# Mutating a minibinder against a DUF3805 protein

The target was a DUF3805 domain-containing protein from Gammaproteobacteria. Its binding site spanned a sheet and an adjoining helix, rich in aromatic side chains and bordered by acidic loops.

Target sequence: MTEFDRITTDNWTVAFPSDWPDASDSDGTLYFESPAGDKGFYISLWIMSDEETRGSRELIESFQRTELSSFFPAEETWQVISHVSEGDATSASGYWEGINGARKYWICGKQIAAGKHVLRATFHDYDSSGPEESSDFFSTIVGSLALGAA

The binder was a helical protein of 94 residues that met this site mainly through its fourth and fifth helices.

Starting sequence: GKIPKKELEKIGVKNLEEIAKEVPSKEVKRLVKRIKELVEKAKKSDFKTQKKLLQEISKLLNKLEKPVGKLNPLYRRIVQKAIFNASYMVFLLN

Here is the predicted structure of the unmutated complex.
């Protein structure tokens, strides 16, 4: 029942339930969605330009501030449950999590940066029973996300 | 650097316009029209102006997501993809 497939590229890898169809658009944004349509995730790799001088930790922290304002606007009833980062200038990761209880909508984000690469994913529970259930459900997918696995 | 036109296409204005056709809400139609105008303006703008426009686009997408996200899972997916891509573009412009 809970069998996992793995996507492995030259630069990154992620595992996800084998019965989730690829629902990506032709524009190159990868998206996978549960068969019931109640859960999904987006994933994208960014390669920073040579002019970028910020280290991995600073990039992650700056990006997280942008993501939180984009996904959890102050005008709505989002509760930010987690907003953490770790690492240093050469390698870093980040995680944030929020829930809108009135909408039963849970979102988390995971970021991994090393060198010029920033791997970024957001995970969506569109029919959340609560943040612990949503976070537990996605924990294997989130934990499988890695840079440089090829 | 400036966001290229090809990357701005990832906002998916055509898909947002399809939502506006289907939803009988003047507010939704107004929001989509405004987002389209700002994306078209961003395609013709310099780096500093693009940042301001993309920040406003993000605000409008969030306003759009609430009323349409409850109506149809496809609409929610379309708007959330736009938010995902817009946050990336804002970040690239610092």
């Amino acid at each position: 029942m809970t069998e996992f497939d793995r996507i492995t590229t030259d630069n990154w890898t992620v595992a996800f339930p084998s019965d989730w169809p690829d629902a990506s658009d032709s524009d190159g944004t990868l998206y996978f969605e549960s068969p019931a349509g109640d859960k999904g995730f987006y994933i994208s790799l960014w390669i920073m330009s040579d002019e970028e001088t910020r280290g991995s930790r600073e990039l992650i922290e700056s990006f997280q501030r942008t993501e939180l304002s984009s996904f959890f606007p102050a005008e709505e009833t989002w509760q930010v449950i987690s907003h953490v980062s770790e690492g240093d200038a050469t390698s870093a990761s980040g995680y944030w999590e929020g829930i809108n209880g009135a909408r039963k909508y849970w979102i988390c984000g995971k970021q991994i940066a090393a060198g010029k690469h920033v791997l970024r994913a957001t995970f969506h529970d569109y029919d959340s029973s609560g943040p612990e259930e949503s976070s537990d459900f996605f924990s294997t997918i989130v934990g499988s996300l890695a840079l440089g696995a090829a | 650097g400036k966001i290229p036109k090809k990357e701005l296409e990832k906002i998916g204005v055509k898909n947002l316009e399809e939502i506006a056709k289907e939803v009988p809400s003047k507010e939704v139609k107004r929001l989509v029209k405004r987002i389209k105008e700002l994306v078209e303006k961003a395609k013709k703008s310099d780096f500093k102006t693009q940042k301001k426009l993309l920040q406003e686009i993000s605000k409008l997408l969030n306003k759009l997501e609430k009323p349409v996200g409850k109506l149809n899972p496809l609409y929610r997916r379309i708007v959330q993809k736009a938010i995902f891509n817009a946050s990336y573009m804002v970040f690239l412009l610092n």

All structures and binding effects described here came from computer prediction, with none measured in a laboratory. Each mutant was compared with its parent, the best design up to that point.

## 1. R76Y and N94D

The first mutant combined R76Y in helix 5 with N94D at the binder's tail. R76 had rested against target Y126, while N94 only grazed target R54. My read on the prediction was a probable loss in affinity, and the parent stayed. The mutant could not be placed reliably on the target, so there were no contacts to show which mutation was responsible.

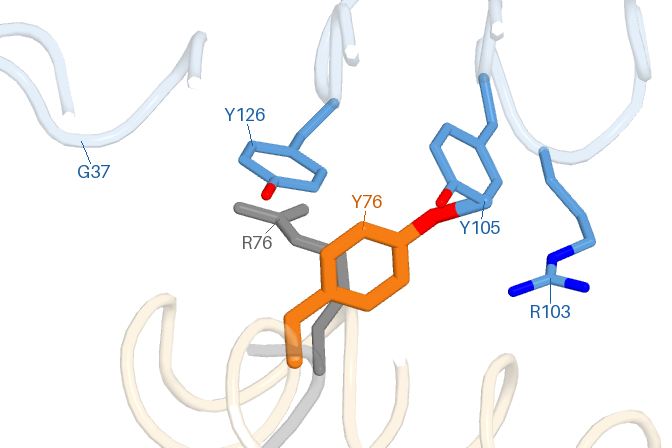
R76Y near target G37, R103, Y105 and Y126, with the old side chain in gray, the new one in orange and target residues in blue. Each close-up shows one of several predicted models, with close polar atoms joined by dashes; the text counts only contacts that most of the models share.

## 2. E65Q

In helix 4, E65Q removed the charge from a glutamate that formed a salt bridge with target R103. Per the model, it probably left affinity unaltered, and it was not kept. Q65 hydrogen-bonded to R103 and lay against it, suggesting that a neutral polar contact could stand in for the ion pair.

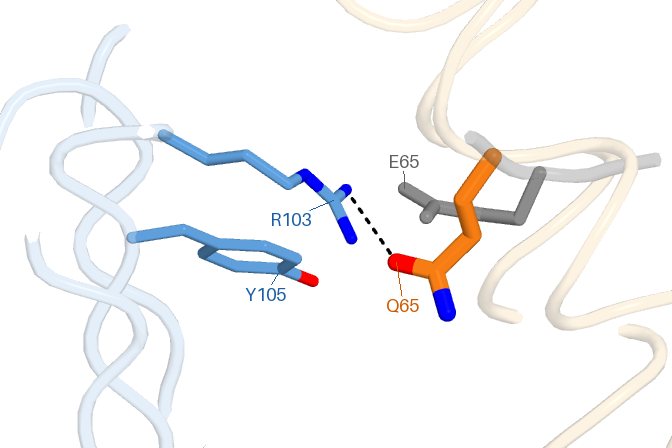
E65Q beside target R103 and Y105.

## 3. R76Y

Made alone, R76Y put an aromatic ring in place of the arginine that leaned on target Y126. For predicted binding, the mutation was detrimental, and the parent was retained. Again no dependable arrangement of the complex emerged. The structural cause remained unclear, but R76Y did not need N94D to set the design back.

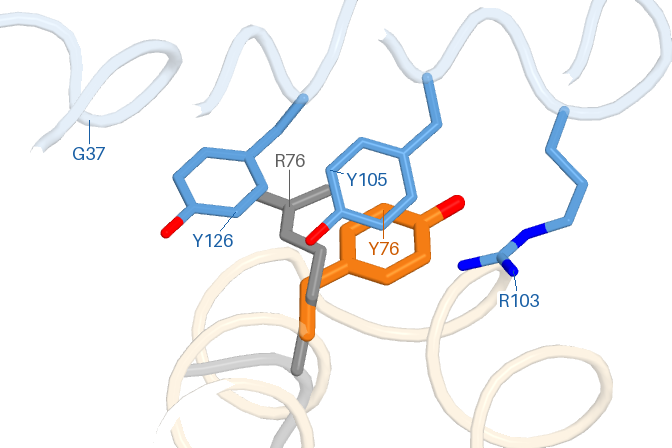
R76Y with target G37, R103, Y105 and Y126.

## 4. R77I and Y88M

R77I and Y88M both altered helix 5. R77 had touched target Y31, paired with E33 and made a backbone hydrogen bond to Y42, while Y88 lay against target W46 and R120. The changes seemed to do nothing to computed affinity and were dropped.

I77 kept the Y31 and Y42 contacts without the salt bridge, and M88 added target F63 to its neighbors. A loss at one position may have offset a gain at the other, or both may have been neutral.

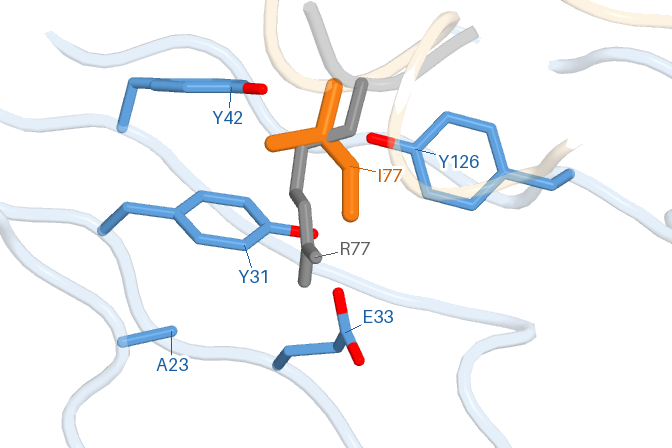
R77I among target Y31, E33 and Y42.

## 5. G69H

G69H added a side chain in helix 4, where glycine had made no lasting contact with the target. I read the prediction as a probable gain in affinity, and this mutant became the parent. H69 settled against target Y105 and Y126. Its flat ring likely covered aromatic surface that glycine could not reach, and replacing a flexible glycine may also have steadied the helix.

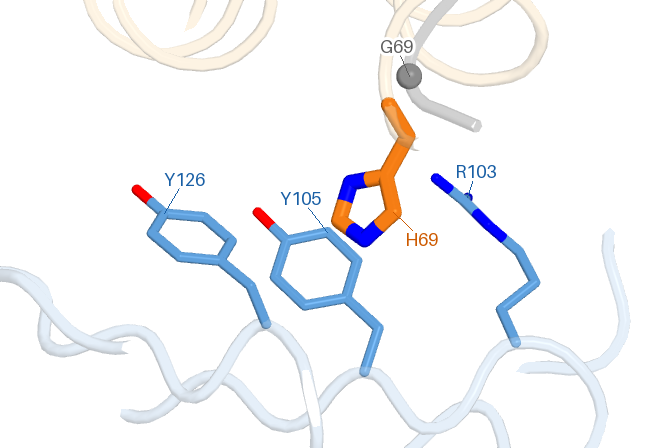
G69H next to target R103, Y105 and Y126.

## 6. E65R and N85H

E65R reversed the charge facing target R103, and N85H replaced an asparagine hydrogen-bonded to target T29. According to the model, the pair probably lowered affinity sharply, so it was discarded. No trustworthy placement was obtained. Repulsion between the two arginines was plausible, but so was a poor fit of histidine beside T29.

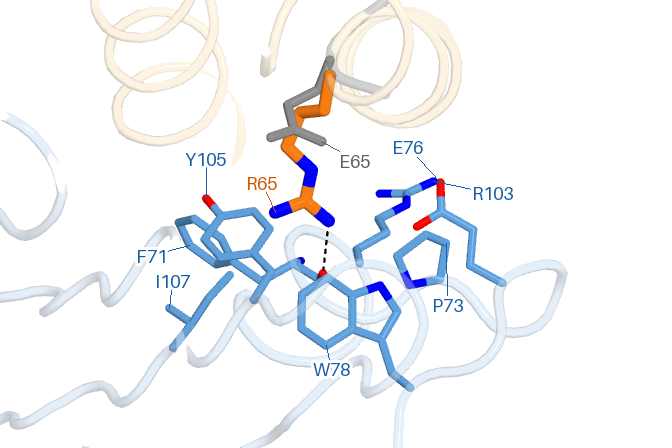
E65R near target F71, E76 and R103.

## 7. S87H

S87H enlarged a small helix 5 residue that hydrogen-bonded to target R120. For modelled binding it was neutral, and serine stayed. H87 touched target F63, T66, E67 and F71 and hydrogen-bonded to S70 and R120. Elsewhere, binder N62 lost contact with target P73, and binder F91 with target T66, so the larger residue may simply have traded some interactions for others.

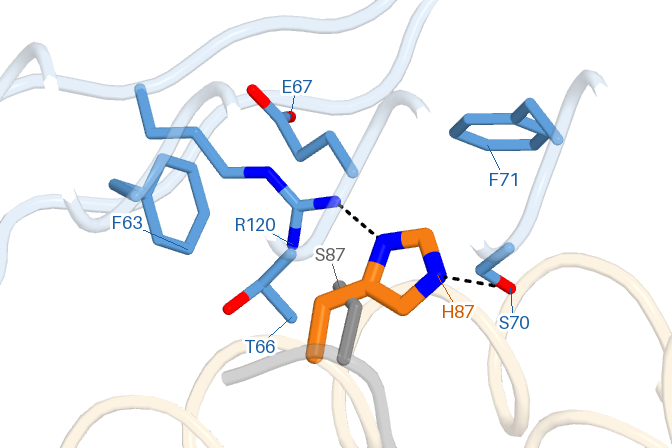
S87H among target F63, T66, E67, S70, F71 and R120.

## 8. Y88F

Y88F removed the hydroxyl from a tyrosine that, in this parent, rested on target W46 and F63. The change seemed to help predicted binding greatly and was carried forward with G69H.

F88 kept both aromatic neighbors and also contacted target R120, while binder I83 reached target S70. Burying a hydroxyl without a partner costs energy, so a purely nonpolar ring probably suited this patch better. Methionine had also lacked the hydroxyl, but it offered no ring and was tried only alongside R77I.

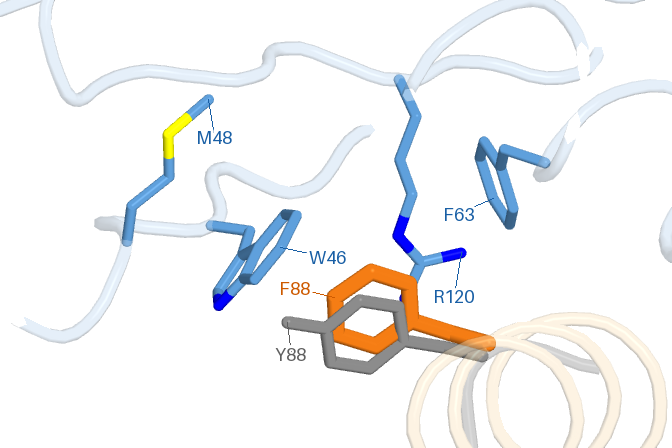
Y88F with target W46, M48, F63 and R120.

## 9. E65K and K70R

E65K replaced the acidic partner of target R103, and K70R changed a lysine that only brushed target R103 and Y126. My reading of the model was a probable large loss in affinity, and neither mutation was kept.

K65 found target E76 and the backbone of F71, but sat close to the positive R103. Similarly, R70 paired with target D127 while approaching target K104. Repulsion at either position could have outweighed the new salt bridges.

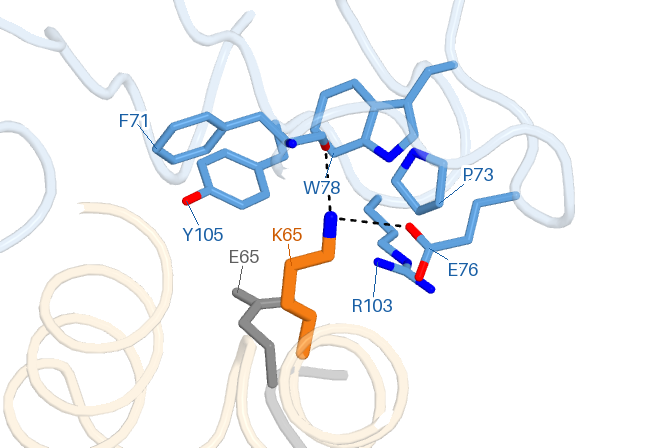
E65K beside target F71, E76 and R103.

## 10. Q80H and F91E

Q80H replaced a glutamine that touched target Y42 and H124 and hydrogen-bonded to Y105. F91E replaced a ring lying against target L59, S62, F63 and T66. Per the model, the combination probably weakened binding, and the parent stood.

H80 hydrogen-bonded to target Y105 and Y126, while E91 paired with target R54 and hydrogen-bonded to S62 and T66. These bonds may not have repaid the cost of putting a charge on a partly hydrophobic surface, although Q80H could have contributed too.

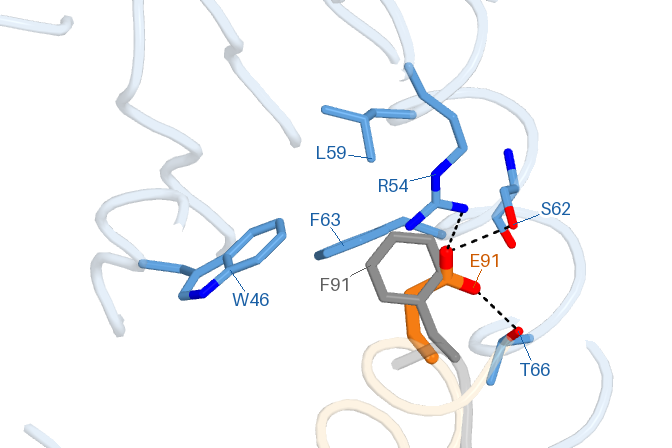
F91E near target R54, L59, S62, F63 and T66.

## 11. E65D and K66V

E65D shortened the acid paired with target R103, and K66V replaced a lysine in marginal contact with target E76 and R103. For predicted binding, the pair was beneficial, and both mutations entered the parent.

D65 preserved the salt bridge, and V66 remained at the fringe. Binder K59 gained a salt bridge to target E75, and binder Q80 settled against target Y105. The shorter acid may have fitted better, or removing a positive charge near R103 may have helped; the two effects were not separated.

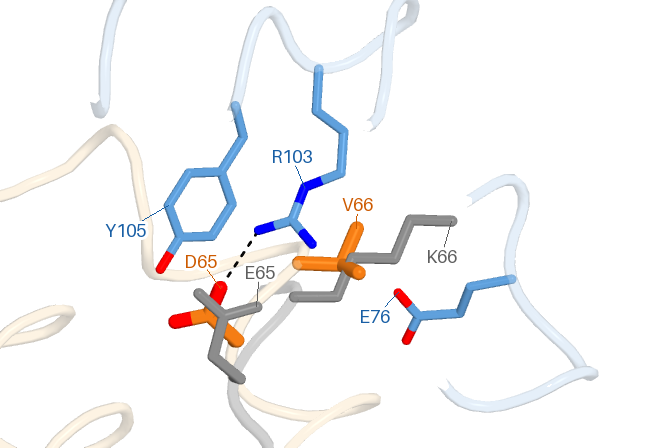
E65D and K66V with target E76, R103 and Y105.

## 12. Q80R

Q80R put a longer, charged residue where glutamine contacted target Y42, Y105 and H124. The change seemed to make little difference in the prediction and was left behind. R80 still touched Y42 and hydrogen-bonded to Y105, but lost H124 and approached the like charge of target R103. The preserved tyrosine contacts may explain why it was tolerated.

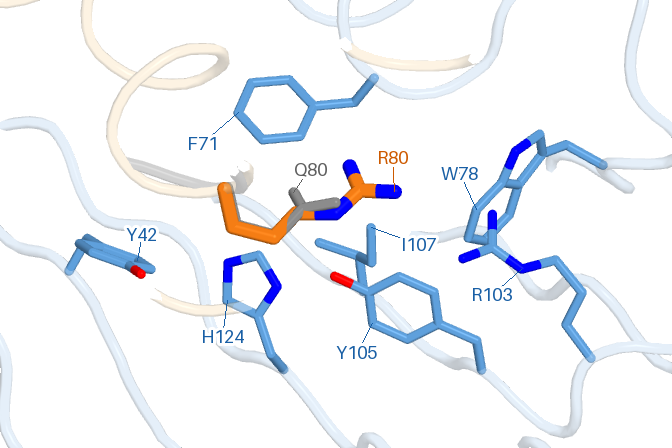
Q80R among target Y42, R103, Y105 and H124.

## 13. H69G

H69G restored the original glycine in place of the histidine lying on target Y105 and Y126. I took the computed result as a probable loss in affinity, and histidine stayed. G69 again had no stable contact with the target, supporting the idea that the ring remained useful after the neighboring mutations.

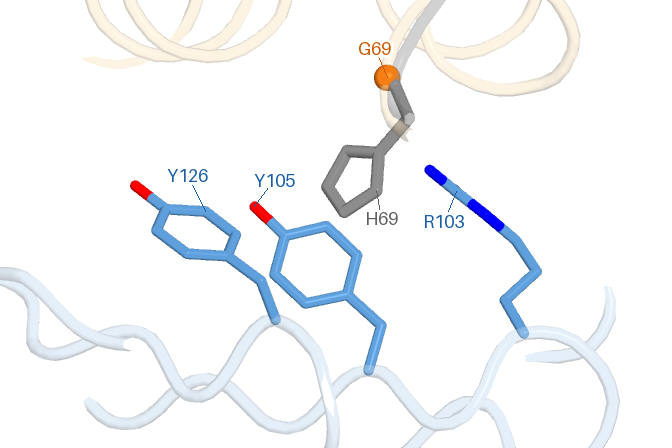
H69G beside target R103, Y105 and Y126.

## 14. N62H and F84E

N62H changed an asparagine that hydrogen-bonded to the backbone of target S70 and touched P73. F84E changed a ring surrounded by target T29, F71 and the strand segments Y42 to S44 and R120 to T122. The model indicated that affinity probably fell steeply, and the mutant was rejected.

H62 kept the S70 bond. E84 formed a salt bridge with R120 and a hydrogen bond to T122, but gave up much of the ring's packing. Burying a charge in this pocket was a likely cost, though neither mutation was tested alone.

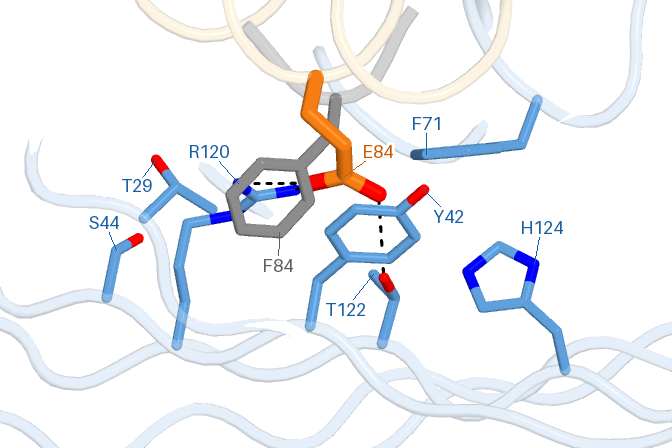
F84E among target T29, Y42, S44, F71, R120 and T122.

## 15. F91W

F91W enlarged the ring that sat against target W46, S62, F63 and T66. For computed binding the mutation was neutral, so phenylalanine remained. W91 kept those neighbors, reached target L59 and hydrogen-bonded to S62, while binder I83 slipped off target S70. The patch apparently had room for a larger aromatic without rewarding it.

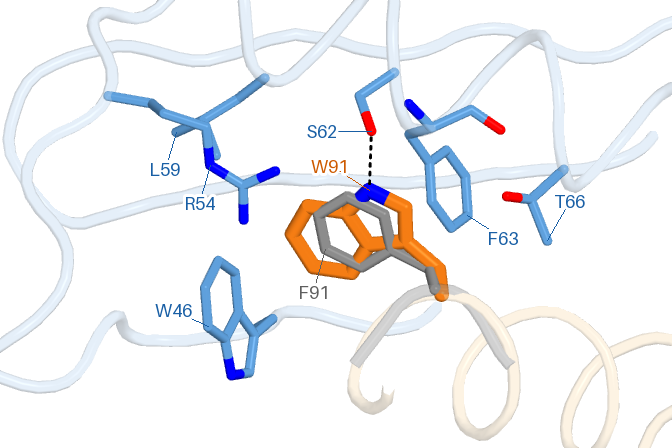
F91W with target W46, L59, S62, F63 and T66.

## 16. S58Q and N62Y

S58Q lengthened a serine that scarcely reached target S70, and N62Y replaced the asparagine contacting target P73 and the S70 backbone. The changes seemed to hurt predicted binding and were not adopted.

Q58 hydrogen-bonded to S70, and Y62 to target W78 and R103. However, position 62 lost its bond to the S70 backbone, binder K59 lost target E75, and binder F84 lost target F71. The added bulk may have nudged the binder away from established contacts.

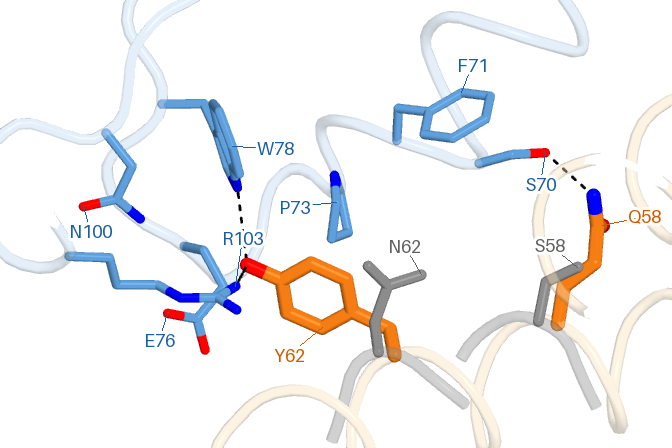
N62Y and S58Q near target S70, P73, E76, W78 and R103.

## 17. P73K and F84I

P73K replaced the binder's own P73, which skimmed target E33 and G37. F84I put a smaller, branched residue in the pocket lined by target Y42, F71, R120 and T122. My read on the modelled pair was a probable drop in affinity, and the parent was unchanged.

K73 formed a salt bridge with E33, but I84 touched only Y42 and F71. Isoleucine probably underfilled the pocket despite being hydrophobic, though an effect of losing the proline could not be excluded.

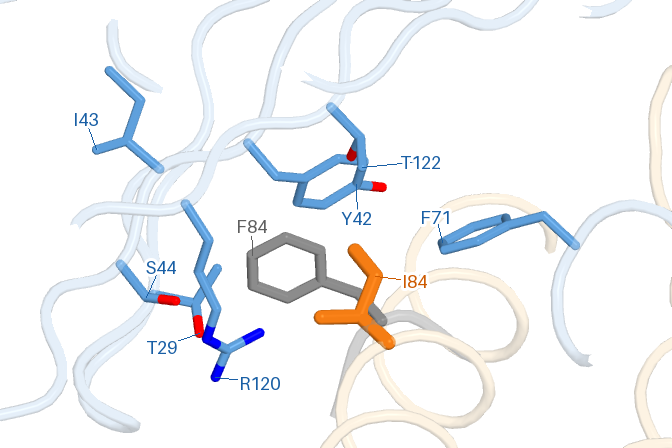
F84I among target Y42, S44, F71, R120 and T122.

## 18. R77L

R77L replaced the arginine that paired with target E33, lay on Y31 and made a backbone hydrogen bond to Y42. Per the model, it probably reduced affinity greatly, and arginine was retained.

L77 kept the Y31 and Y42 contacts but lost the salt bridge. That loss was an incomplete explanation, because R77I had removed the same bridge in a mutant that matched its parent. The accompanying Y88M, the different parent or isoleucine's shape might account for the contrast; the contacts did not settle it.

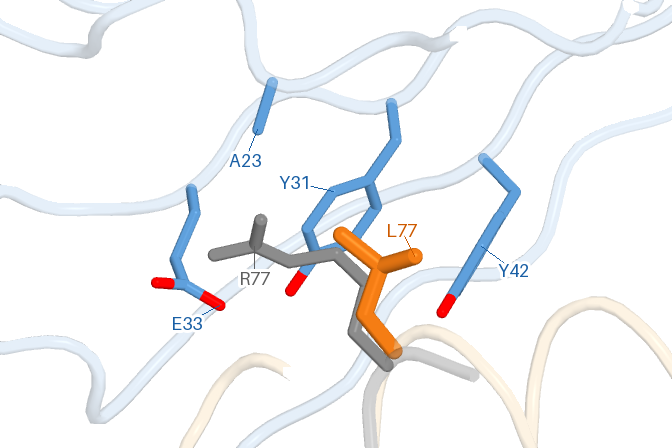
R77L beside target A23, Y31, E33 and Y42.

## The resulting design and the target's preferences

The best design carried E65D, K66V, G69H and Y88F. It was predicted to bind far better than the starting design, and its interface was modelled with confidence.

Final sequence: GKIPKKELEKIGVKNLEEIAKEVPSKEVKRLVKRIKELVEKAKKSDFKTQKKLLQEISKLLNKLDVPVHKLNPLYRRIVQKAIFNASFMVFLLN

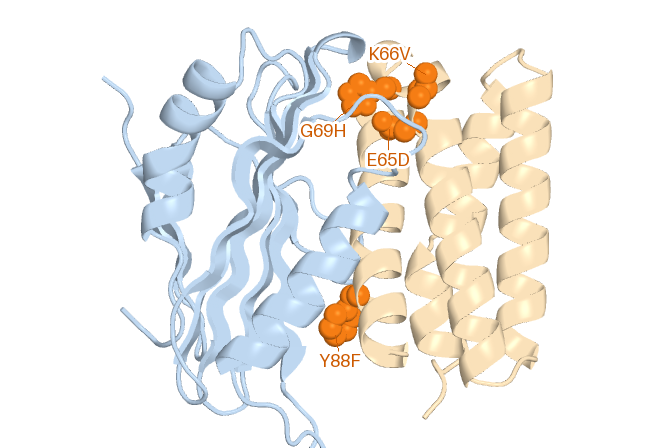
The whole final complex, with the target in pale blue, the binder in pale orange and side chains that differ from the start as orange spheres.

The predictions favored a row of aromatic residues on binder helix 5: F84 in the pocket around target Y42, F71 and R120, with F88 and F91 against target W46 and F63. Position 88 strongly preferred phenylalanine to tyrosine, while position 91 also accepted tryptophan. On helix 4, histidine was favored over glycine at position 69, where it met target Y105 and Y126.

Around these rings, the predictions favored arginine at binder positions 76 and 77, facing target Y126 and E33 respectively. Position 65 suited an acidic or neutral polar residue opposite target R103, with aspartate alongside V66 faring best. Binder N62 and Q80 supplied hydrogen bonds to the target's S70 backbone and Y105.

The single mutations to avoid, by prediction, were H69G, R76Y and R77L. Paired mutations argued less directly against a positive charge at 65, an acid at 84 or 91, a smaller side chain at 84 and a ring at 62. Extra contacts often brought no predicted gain, especially when they came at the expense of existing packing.